The target is an acetyltransferase from Actinomycetota.

Target sequence: MTLSTDMTVTRSPDRRRYEAAVNGTTVAGFIDYQETSELVVLSHTDVDASFEGRGVGSALARAALDDVRDRGLKALVVCPFILGWLRRHREYRDVLFNAPPAKVTD

Starting nanobody sequence: QVQLQESGGGLVQAGGSLRLSCAASGRGYFPSNMGWYRQAPGKERELVATINTFDWANYADSVRGRFTIARDNAKNTVYLQMNSLNPEDTAVYYCNASALNLRRLTPESYWGQGTQVTVSS

Backbone model:
Amino acid sequence: MTLSTDMTVTRSPDRRRYEAAVNGTTVAGFIDYQETSELVVLSHTDVDASFEGRGVGSALARAALDDVRDRGLKALVVCPFILGWLRRHREYRDVLFNAPPAKVTD
Amino acid sequence: QVQLQESGGGLVQAGGSLRLSCAASGRGYFPSNMGWYRQAPGKERELVATINTFDWANYADSVRGRFTIARDNAKNTVYLQMNSLNPEDTAVYYCNASALNLRRLTPESYWGQGTQVTVSS
């Protein structure tokens, strides 16, 4: 797969998304996010149909979760694509937000 | 606001099985953690099982190996399969959801009305 070697993923704080760019200029896909001081909520993933099957979604998921880990935050994943991806990539368990169980005295 | 719709309780003989289900709904909320709790007469409510969107499950020691929690993320529905039931499992079973308010990005806790499970000897 030749496109995966030319792909870069960057975080765009102004657009609140992680963007995958191919050949330096074409946005092949993105992950929308929202964040607080402690959480990054990964809400929606879009991969351009012309780039499907070329690893764009996987590159986006990996880069976003790596960035969240490097920033010392936790990821809350709403997006179905990334939820499915994470079932095959258990190495990111340490980054995932896991709300504590409700206290019985609540 | 989140609404929790529970079903599946009832009367069953010892050694039998029941399956509880609970569907979470509500615009603007994401139920990140869901679970089942129970309260027997004269006792405090206790955790039975919880599960998150990644299928990480926790169980009370008293039900481990007999109960299985599962989740359908597309339907925001949690299920509790209860096998090898005994009279000590008799209780009102409550669904709980820890749901993220997507506008404020804060978790909020919601409870179902409960469903009675009665295990006769």
């Amino acid at each position: 797969m030749t496109l995966s070697t030319d792909m870069t993923v960057t975080r765009s704080p102004d657009r609140r998304r992680y963007e995958a760019a191919v050949n330096g200029t074409t946005v092949a896909g993105f992950i929308d996010y929202q964040e607080t001081s402690e959480l990054v909520v990964l809400s929606h993933t879009d991969v351009d149909a012309s780039f499907e099957g070329r690893g764009v979604g996987s590159a986006l998921a990996r880069a976003a979760l790596d960035d969240v880990r490097d920033r010392g935050l936790k990821a809350l994943v709403v997006c179905p694509f990334i939820l499915g991806w994470l079932r095959r990539h258990r190495e990111y368990r340490d980054v995932l937000f896991n709300a504590p169980p409700a206290k019985v005295t609540d | 606001q989140v609404q929790l719709q529970e079903s599946g309780g009832g009367l069953v003989q010892a050694g039998g099985s029941l399956r509880l289900s609970c569907a979470a709904s509500g615009r603007g909320y994401f139920p990140s953690n869901m679970g089942w709790y129970r309260q027997a007469p004269g006792k405090e409510r206790e955790l039975v099982a919880t599960i998150n969107t990644f299928d990480w499950a926790n169980y009370a020691d008293s039900v481990r190996g007999r109960f299985t929690i599962a989740r359908d993320n597309a339907k925001n529905t949690v299920y509790l399969q209860m096998n090898s039931l005994n009279p000590e499992d008799t209780a009102v079973y409550y669904c709980n959801a820890s749901a993220l308010n997507l506008r404020r990005l804060t978790p909020e806790s919601y409870w179902g009305q409960g469903t009675q499970v009665t295990v006769s000897s």

All structures and binding outcomes here are a model's predictions, and none has been measured experimentally.

## Mutant 1: positions 33 and 54

The binder, numbered sequentially, changes N to I at position 33 in CDR1 and F to L at position 54 in CDR2. N33 hydrogen-bonds to the target's A99 backbone, and F54 rests against target V77, L83, L86 and L96. The mutant ranks about the same, so the starting design remains the parent sequence. I33 meets target N98, and L54 meets target L83, L86 and R87. Binder T53 gains a hydrogen bond while Y37 and N52 lose theirs, so gains and losses may cancel.

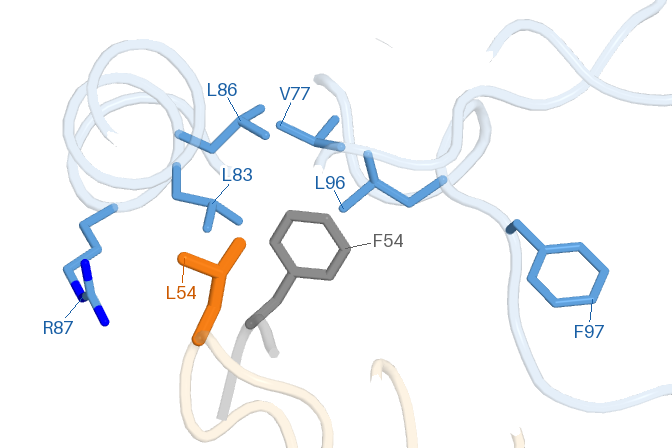
F to L at position 54, with the old side chain gray, the new one orange, and target residues including L83, L86 and R87 blue. Here and below, any dashes link polar atoms that lie close in one sampled model; the description keeps to bonds found in a majority of the models.

## Mutant 2: position 98

S becomes E at position 98 in CDR3, where serine only grazes target A99. This is predicted to weaken binding. The model cannot place the binder reliably, leaving the cause unclear.

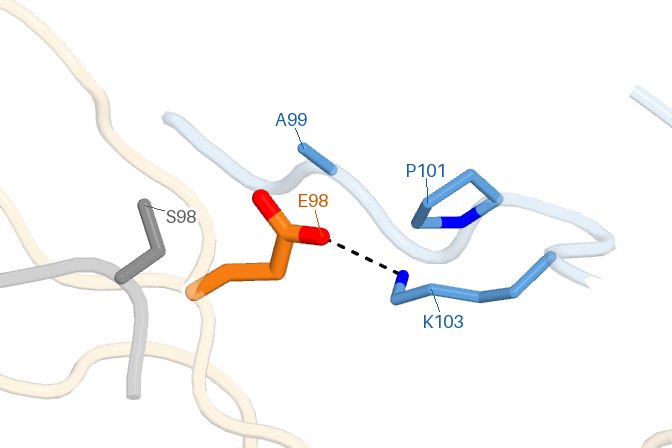
S to E at position 98, with target A99, P101 and K103.

## Mutant 3: position 33

N to L at position 33 replaces the hydrogen-bond partner of the target's A99 backbone. The mutant is far more likely to bind, by the model, and becomes the parent sequence. L33 lies against A99, the binder's T53 backbone hydrogen-bonds to target R87, and binder L100 reaches target V41. Leucine's nonpolar shape probably suits this alanine- and proline-containing loop.

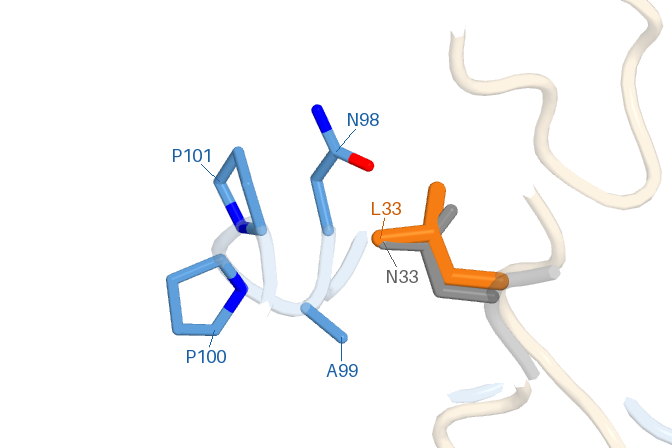
N to L at position 33, with target N98 through P101.

## Mutant 4: position 52

N changes to T at position 52 in CDR2, which hydrogen-bonds to target N98. Affinity is expected to fall sharply. No dependable complex emerges, perhaps because threonine is too short to make that bond.

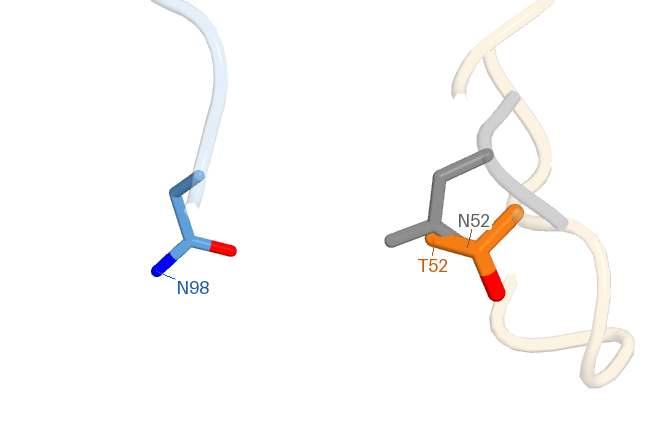
N to T at position 52, with target N98.

## Mutant 5: positions 55 and 56

CDR2 takes D to E at position 55 and W to R at position 56. D55 forms a salt bridge with target R87, and W56 leans on target R93 and L96. The pair ranks far worse, with no reliable binding geometry. The target's arginines may repel the new one, though neither substitution is isolated.

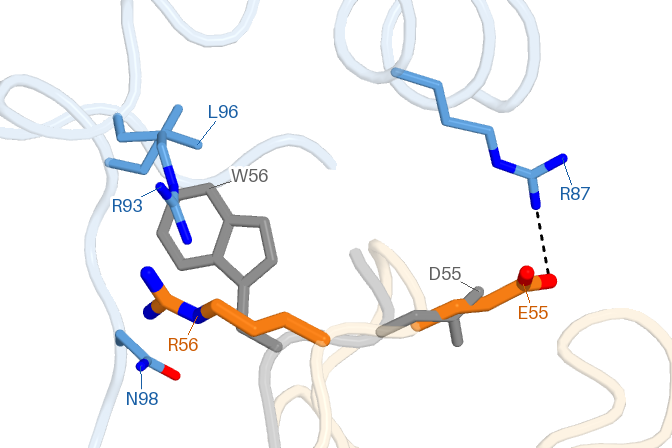
D to E at position 55 and W to R at position 56, with target R87, R93 and L96.

## Mutant 6: positions 33 and 100

L to G at position 33 accompanies L to F at position 100 in CDR3. The first leucine touches target A99, the second target V41 and L76. By the model, this mutant is much less likely to bind, and its placement is uncertain. Lost packing at 33, crowding at 100 or both could be responsible.

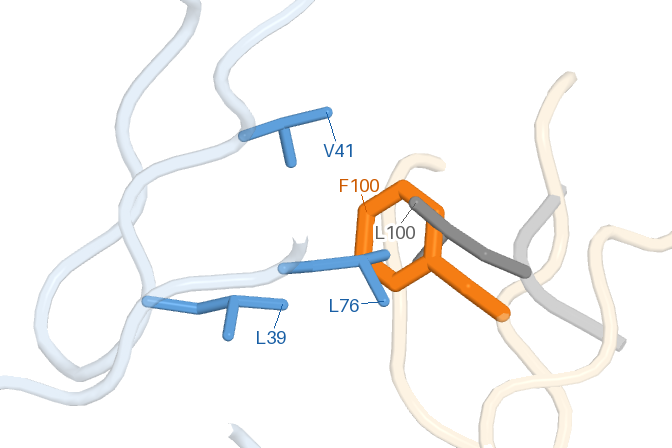
L to F at position 100, with target L39, V41 and L76.

## Mutant 7: position 30

F becomes M at position 30 in CDR1, where the ring covers target L76, V77 and V78. The substitution is predicted to weaken binding greatly. The model finds no convincing arrangement; flexible methionine may be a poor replacement for a broad, rigid ring.

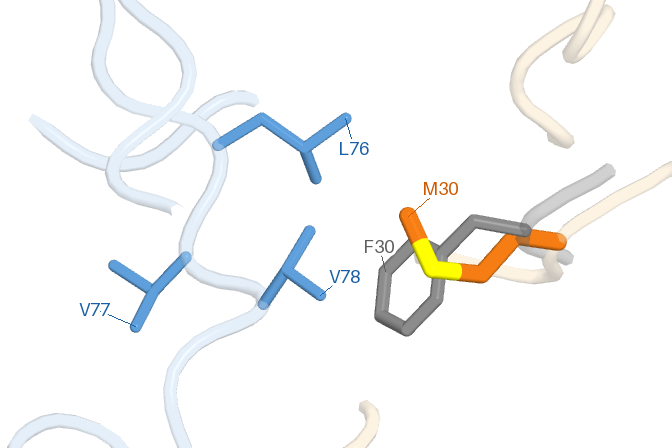
F to M at position 30, with target L76, V77 and V78.

## Mutant 8: position 33

L to E at position 33 alters the side chain lying against target A99. It ranks far worse than the parent sequence. No trustworthy structure results, but burying a charge against this largely nonpolar loop is plausibly costly.

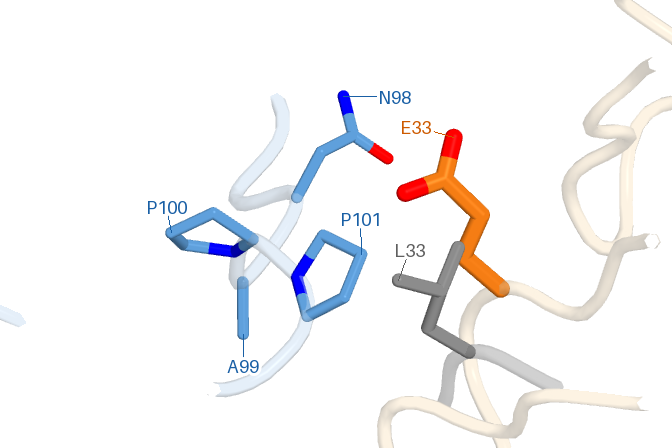
L to E at position 33, with target N98 through P101.

## Mutant 9: positions 56 and 96

W to S at position 56 comes with N to W at position 96 in CDR3. W56 contacts target R93 and L96, while binder N96 brushes target A102. Together they are expected to reduce affinity greatly. The binder's placement is unresolved, so the effects of removing one large ring and adding another cannot be separated.

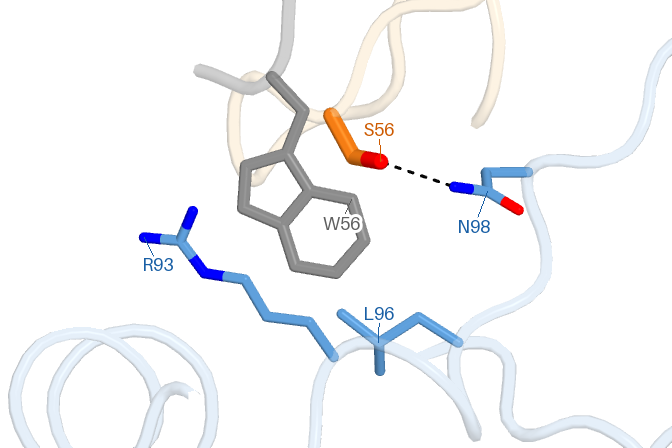
W to S at position 56, with target R93, L96 and N98.

## Mutant 10: position 32

S changes to Y at position 32 in CDR1, where serine only skims target L76, F97 and A99. This is predicted to strengthen binding and is carried forward. Y32 presses against L76 and F97 and hydrogen-bonds to the A99 backbone, apparently filling space that serine leaves open. Binder L33, N52 and P107 gain packing against target P100, N98 and F97 respectively, although framework Y37 lets go of target A102 and V104.

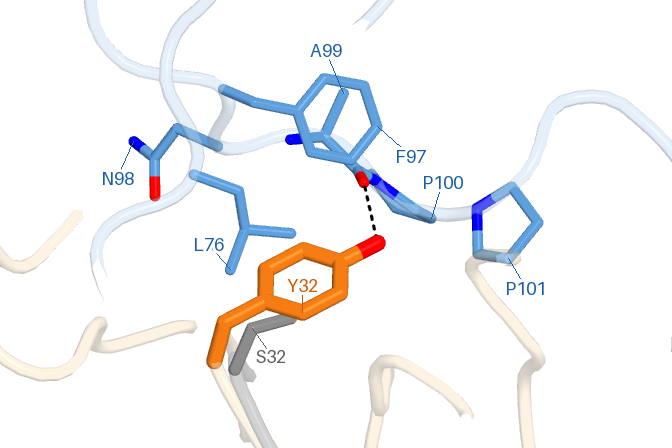
S to Y at position 32, with target L76, F97 and A99.

## Mutant 11: position 30

F to I at position 30 replaces the ring spanning target L76, V77 and V78. The mutant is less likely to bind, by the model. I30 retains only V78. As with methionine, hydrophobicity without the ring's breadth seems insufficient.

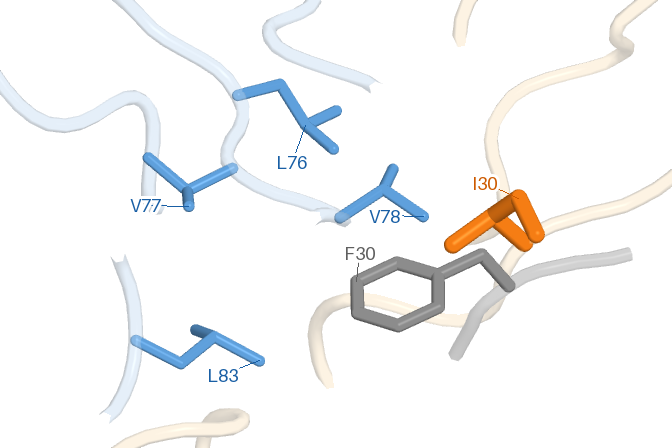
F to I at position 30, with target L76, V77 and V78.

## Mutant 12: position 108

E becomes D at position 108 in CDR3, which has only marginal contact with target P101. The mutant ranks worse. D108 makes no consistent target contact. The binder gains contacts with target P101 and V104, but its Y32 and N52 lose their hydrogen bonds, suggesting an indirect effect on how it sits.

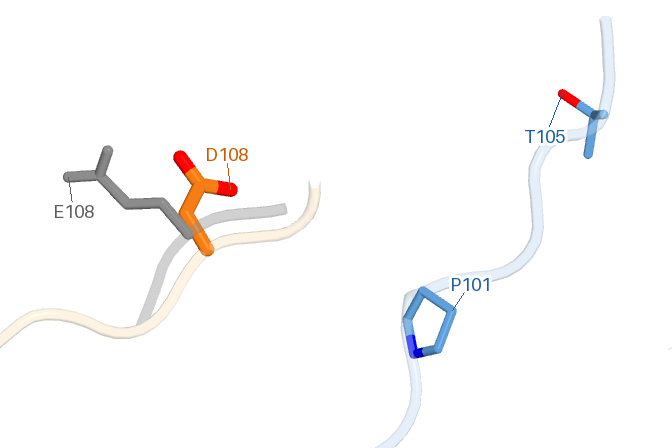
E to D at position 108, with target P101 and T105.

## Mutant 13: positions 54 and 55

F to L at position 54 is paired with D to W at position 55. F54 touches target V77, L83, L86 and L96, and D55 has its salt bridge to target R87. The pair is expected to enhance affinity, and both substitutions enter the parent sequence. L54 keeps L83 and L86, W55 lies against R87, and binder T53 loses its hydrogen bond. A favorable pairing of tryptophan with arginine may outweigh the losses, but neither substitution can be credited alone.

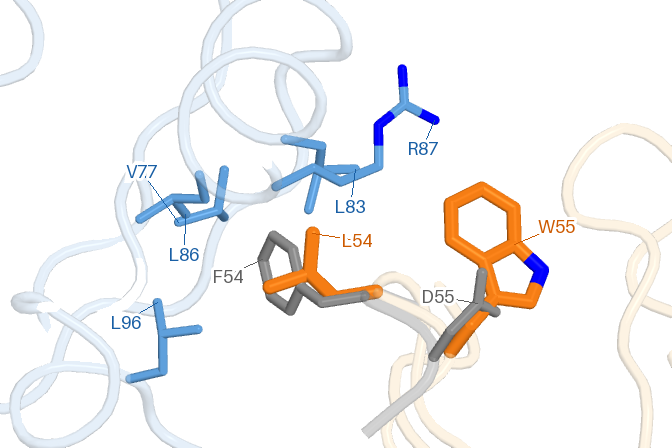
F to L at position 54 and D to W at position 55, with target L83, L86 and R87.

## Mutant 14: position 98

S to E at position 98 recurs, with serine now at the fringe of target P100 and P101. Predicted binding weakens markedly. E98 finds no stable partner, the binder shifts, and its Y32 and N52 lose their hydrogen bonds. Both glutamate results suggest that a longer, charged side chain fits poorly here.

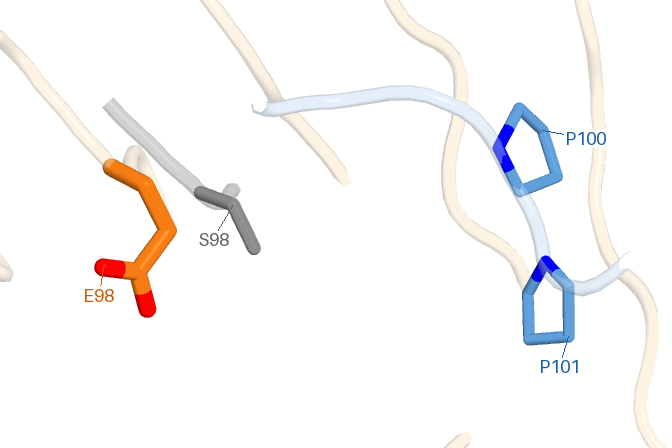
S to E at position 98, with target P100 and P101.

## Mutant 15: position 100

L changes to K at position 100, which sits on target V41 and L76. By the model, binding is far less likely. There is no credible complex to inspect, but these hydrophobic strand residues probably offer nothing to offset a buried charge.

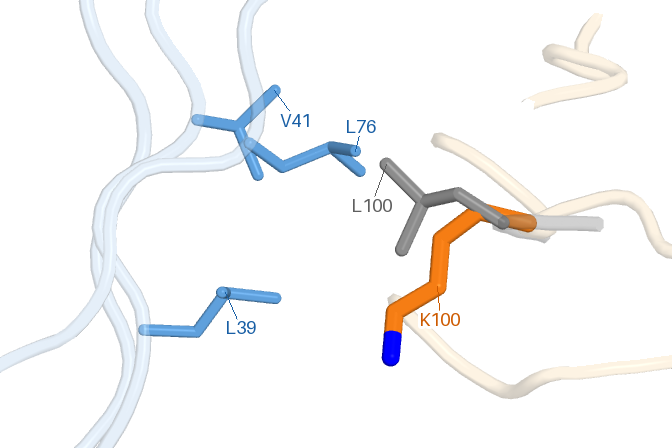
L to K at position 100, with target L39, V41 and L76.

## Mutant 16: position 56

W to D at position 56 exchanges the ring beside target R93 and L96 for a short acid. Expected affinity is essentially unchanged, and the parent sequence keeps W56. D56 forms salt bridges with target R90 and R93, while binder L54 picks up target L96. Charge pairing apparently compensates for the missing ring.

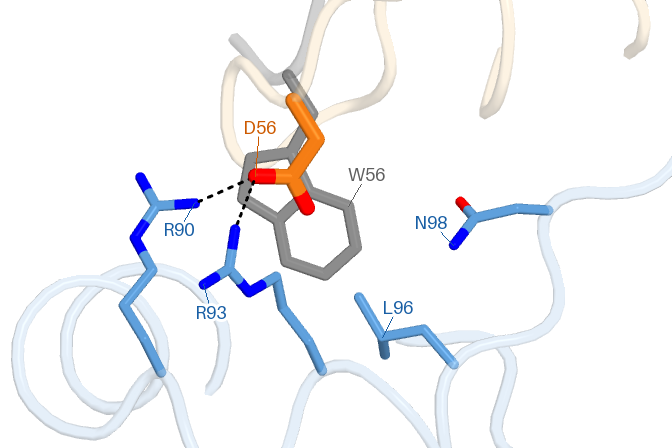
W to D at position 56, with target R90, R93 and L96.

## Mutant 17: position 33

L becomes V at position 33, where leucine now rests on target P100. The mutant ranks far worse. V33 only grazes target N98, and binder N52 loses its packing against that residue. Valine is probably too short to reach the proline.

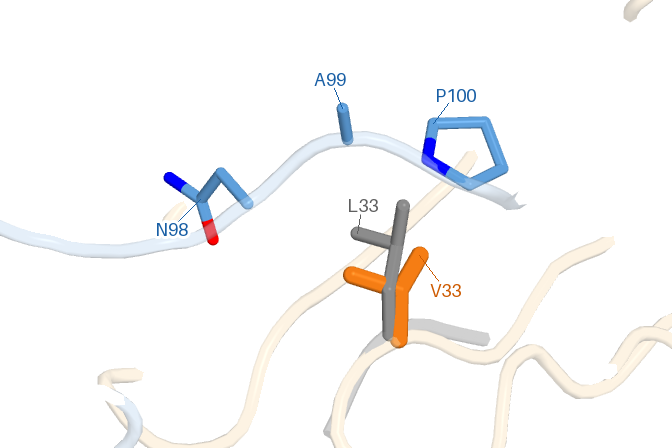
L to V at position 33, with target N98, A99 and P100.

## Mutant 18: position 100

L to T at position 100 changes the side chain bridging target V41 and L76. This is expected to reduce affinity. T100 holds only L76; being smaller and more polar, it likely covers the patch less well, while avoiding lysine's charge.

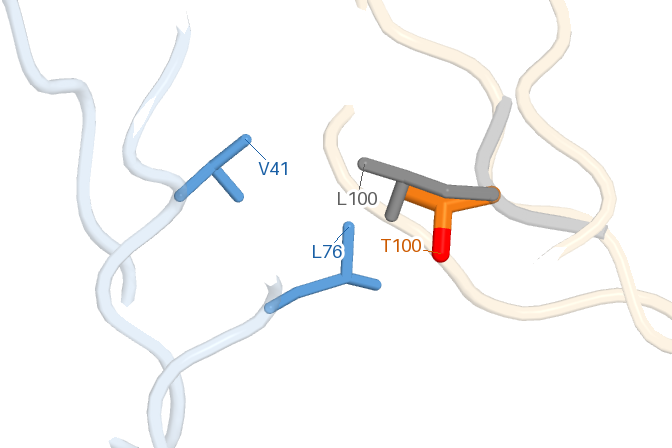
L to T at position 100, with target V41 and L76.

## What the predictions favor

The best design is mutant 13, which ranks far better than the start and has a confidently predicted interface. It carries S to Y at position 32, N to L at position 33, F to L at position 54 and D to W at position 55.

Final sequence: QVQLQESGGGLVQAGGSLRLSCAASGRGYFPYLMGWYRQAPGKERELVATINTLWWANYADSVRGRFTIARDNAKNTVYLQMNSLNPEDTAVYYCNASALNLRRLTPESYWGQGTQVTVSS

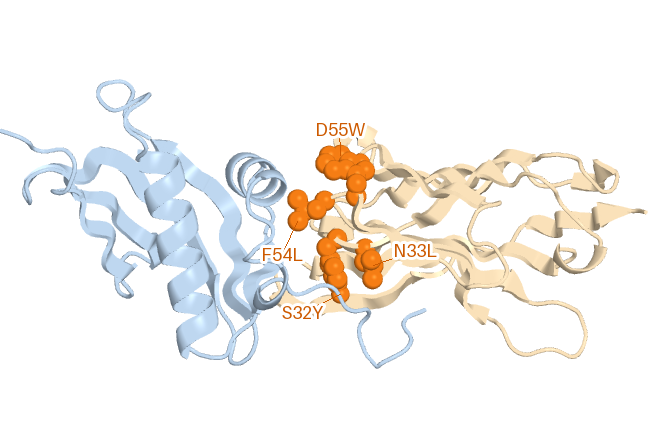
The final complex, with the target pale blue, the binder pale orange and side chains that differ from the start as orange spheres.

The predictions favor hydrophobic cover around target V41 and L76 to V78, supplied by the binder's aromatic F30 and aliphatic L100. Along the target loop from F97 to P101, they favor tyrosine at binder position 32 for packing and a backbone hydrogen bond, leucine at 33 for nonpolar reach, and asparagine at 52 to bond with target N98.

The target's helical face allows more choice. Binder L54 and W55 are favored as a pair against target L83, L86 and R87, and position 56 accepts either tryptophan or an aspartate that pairs with the target's arginines.

In the binder, the predictions argue against glutamate at 33 or 98, lysine at 100, losing the ring at 30, and shortening the side chain at 33, 52, 100 or 108. Arginine at 56 is also suspect, though it appears only alongside another substitution.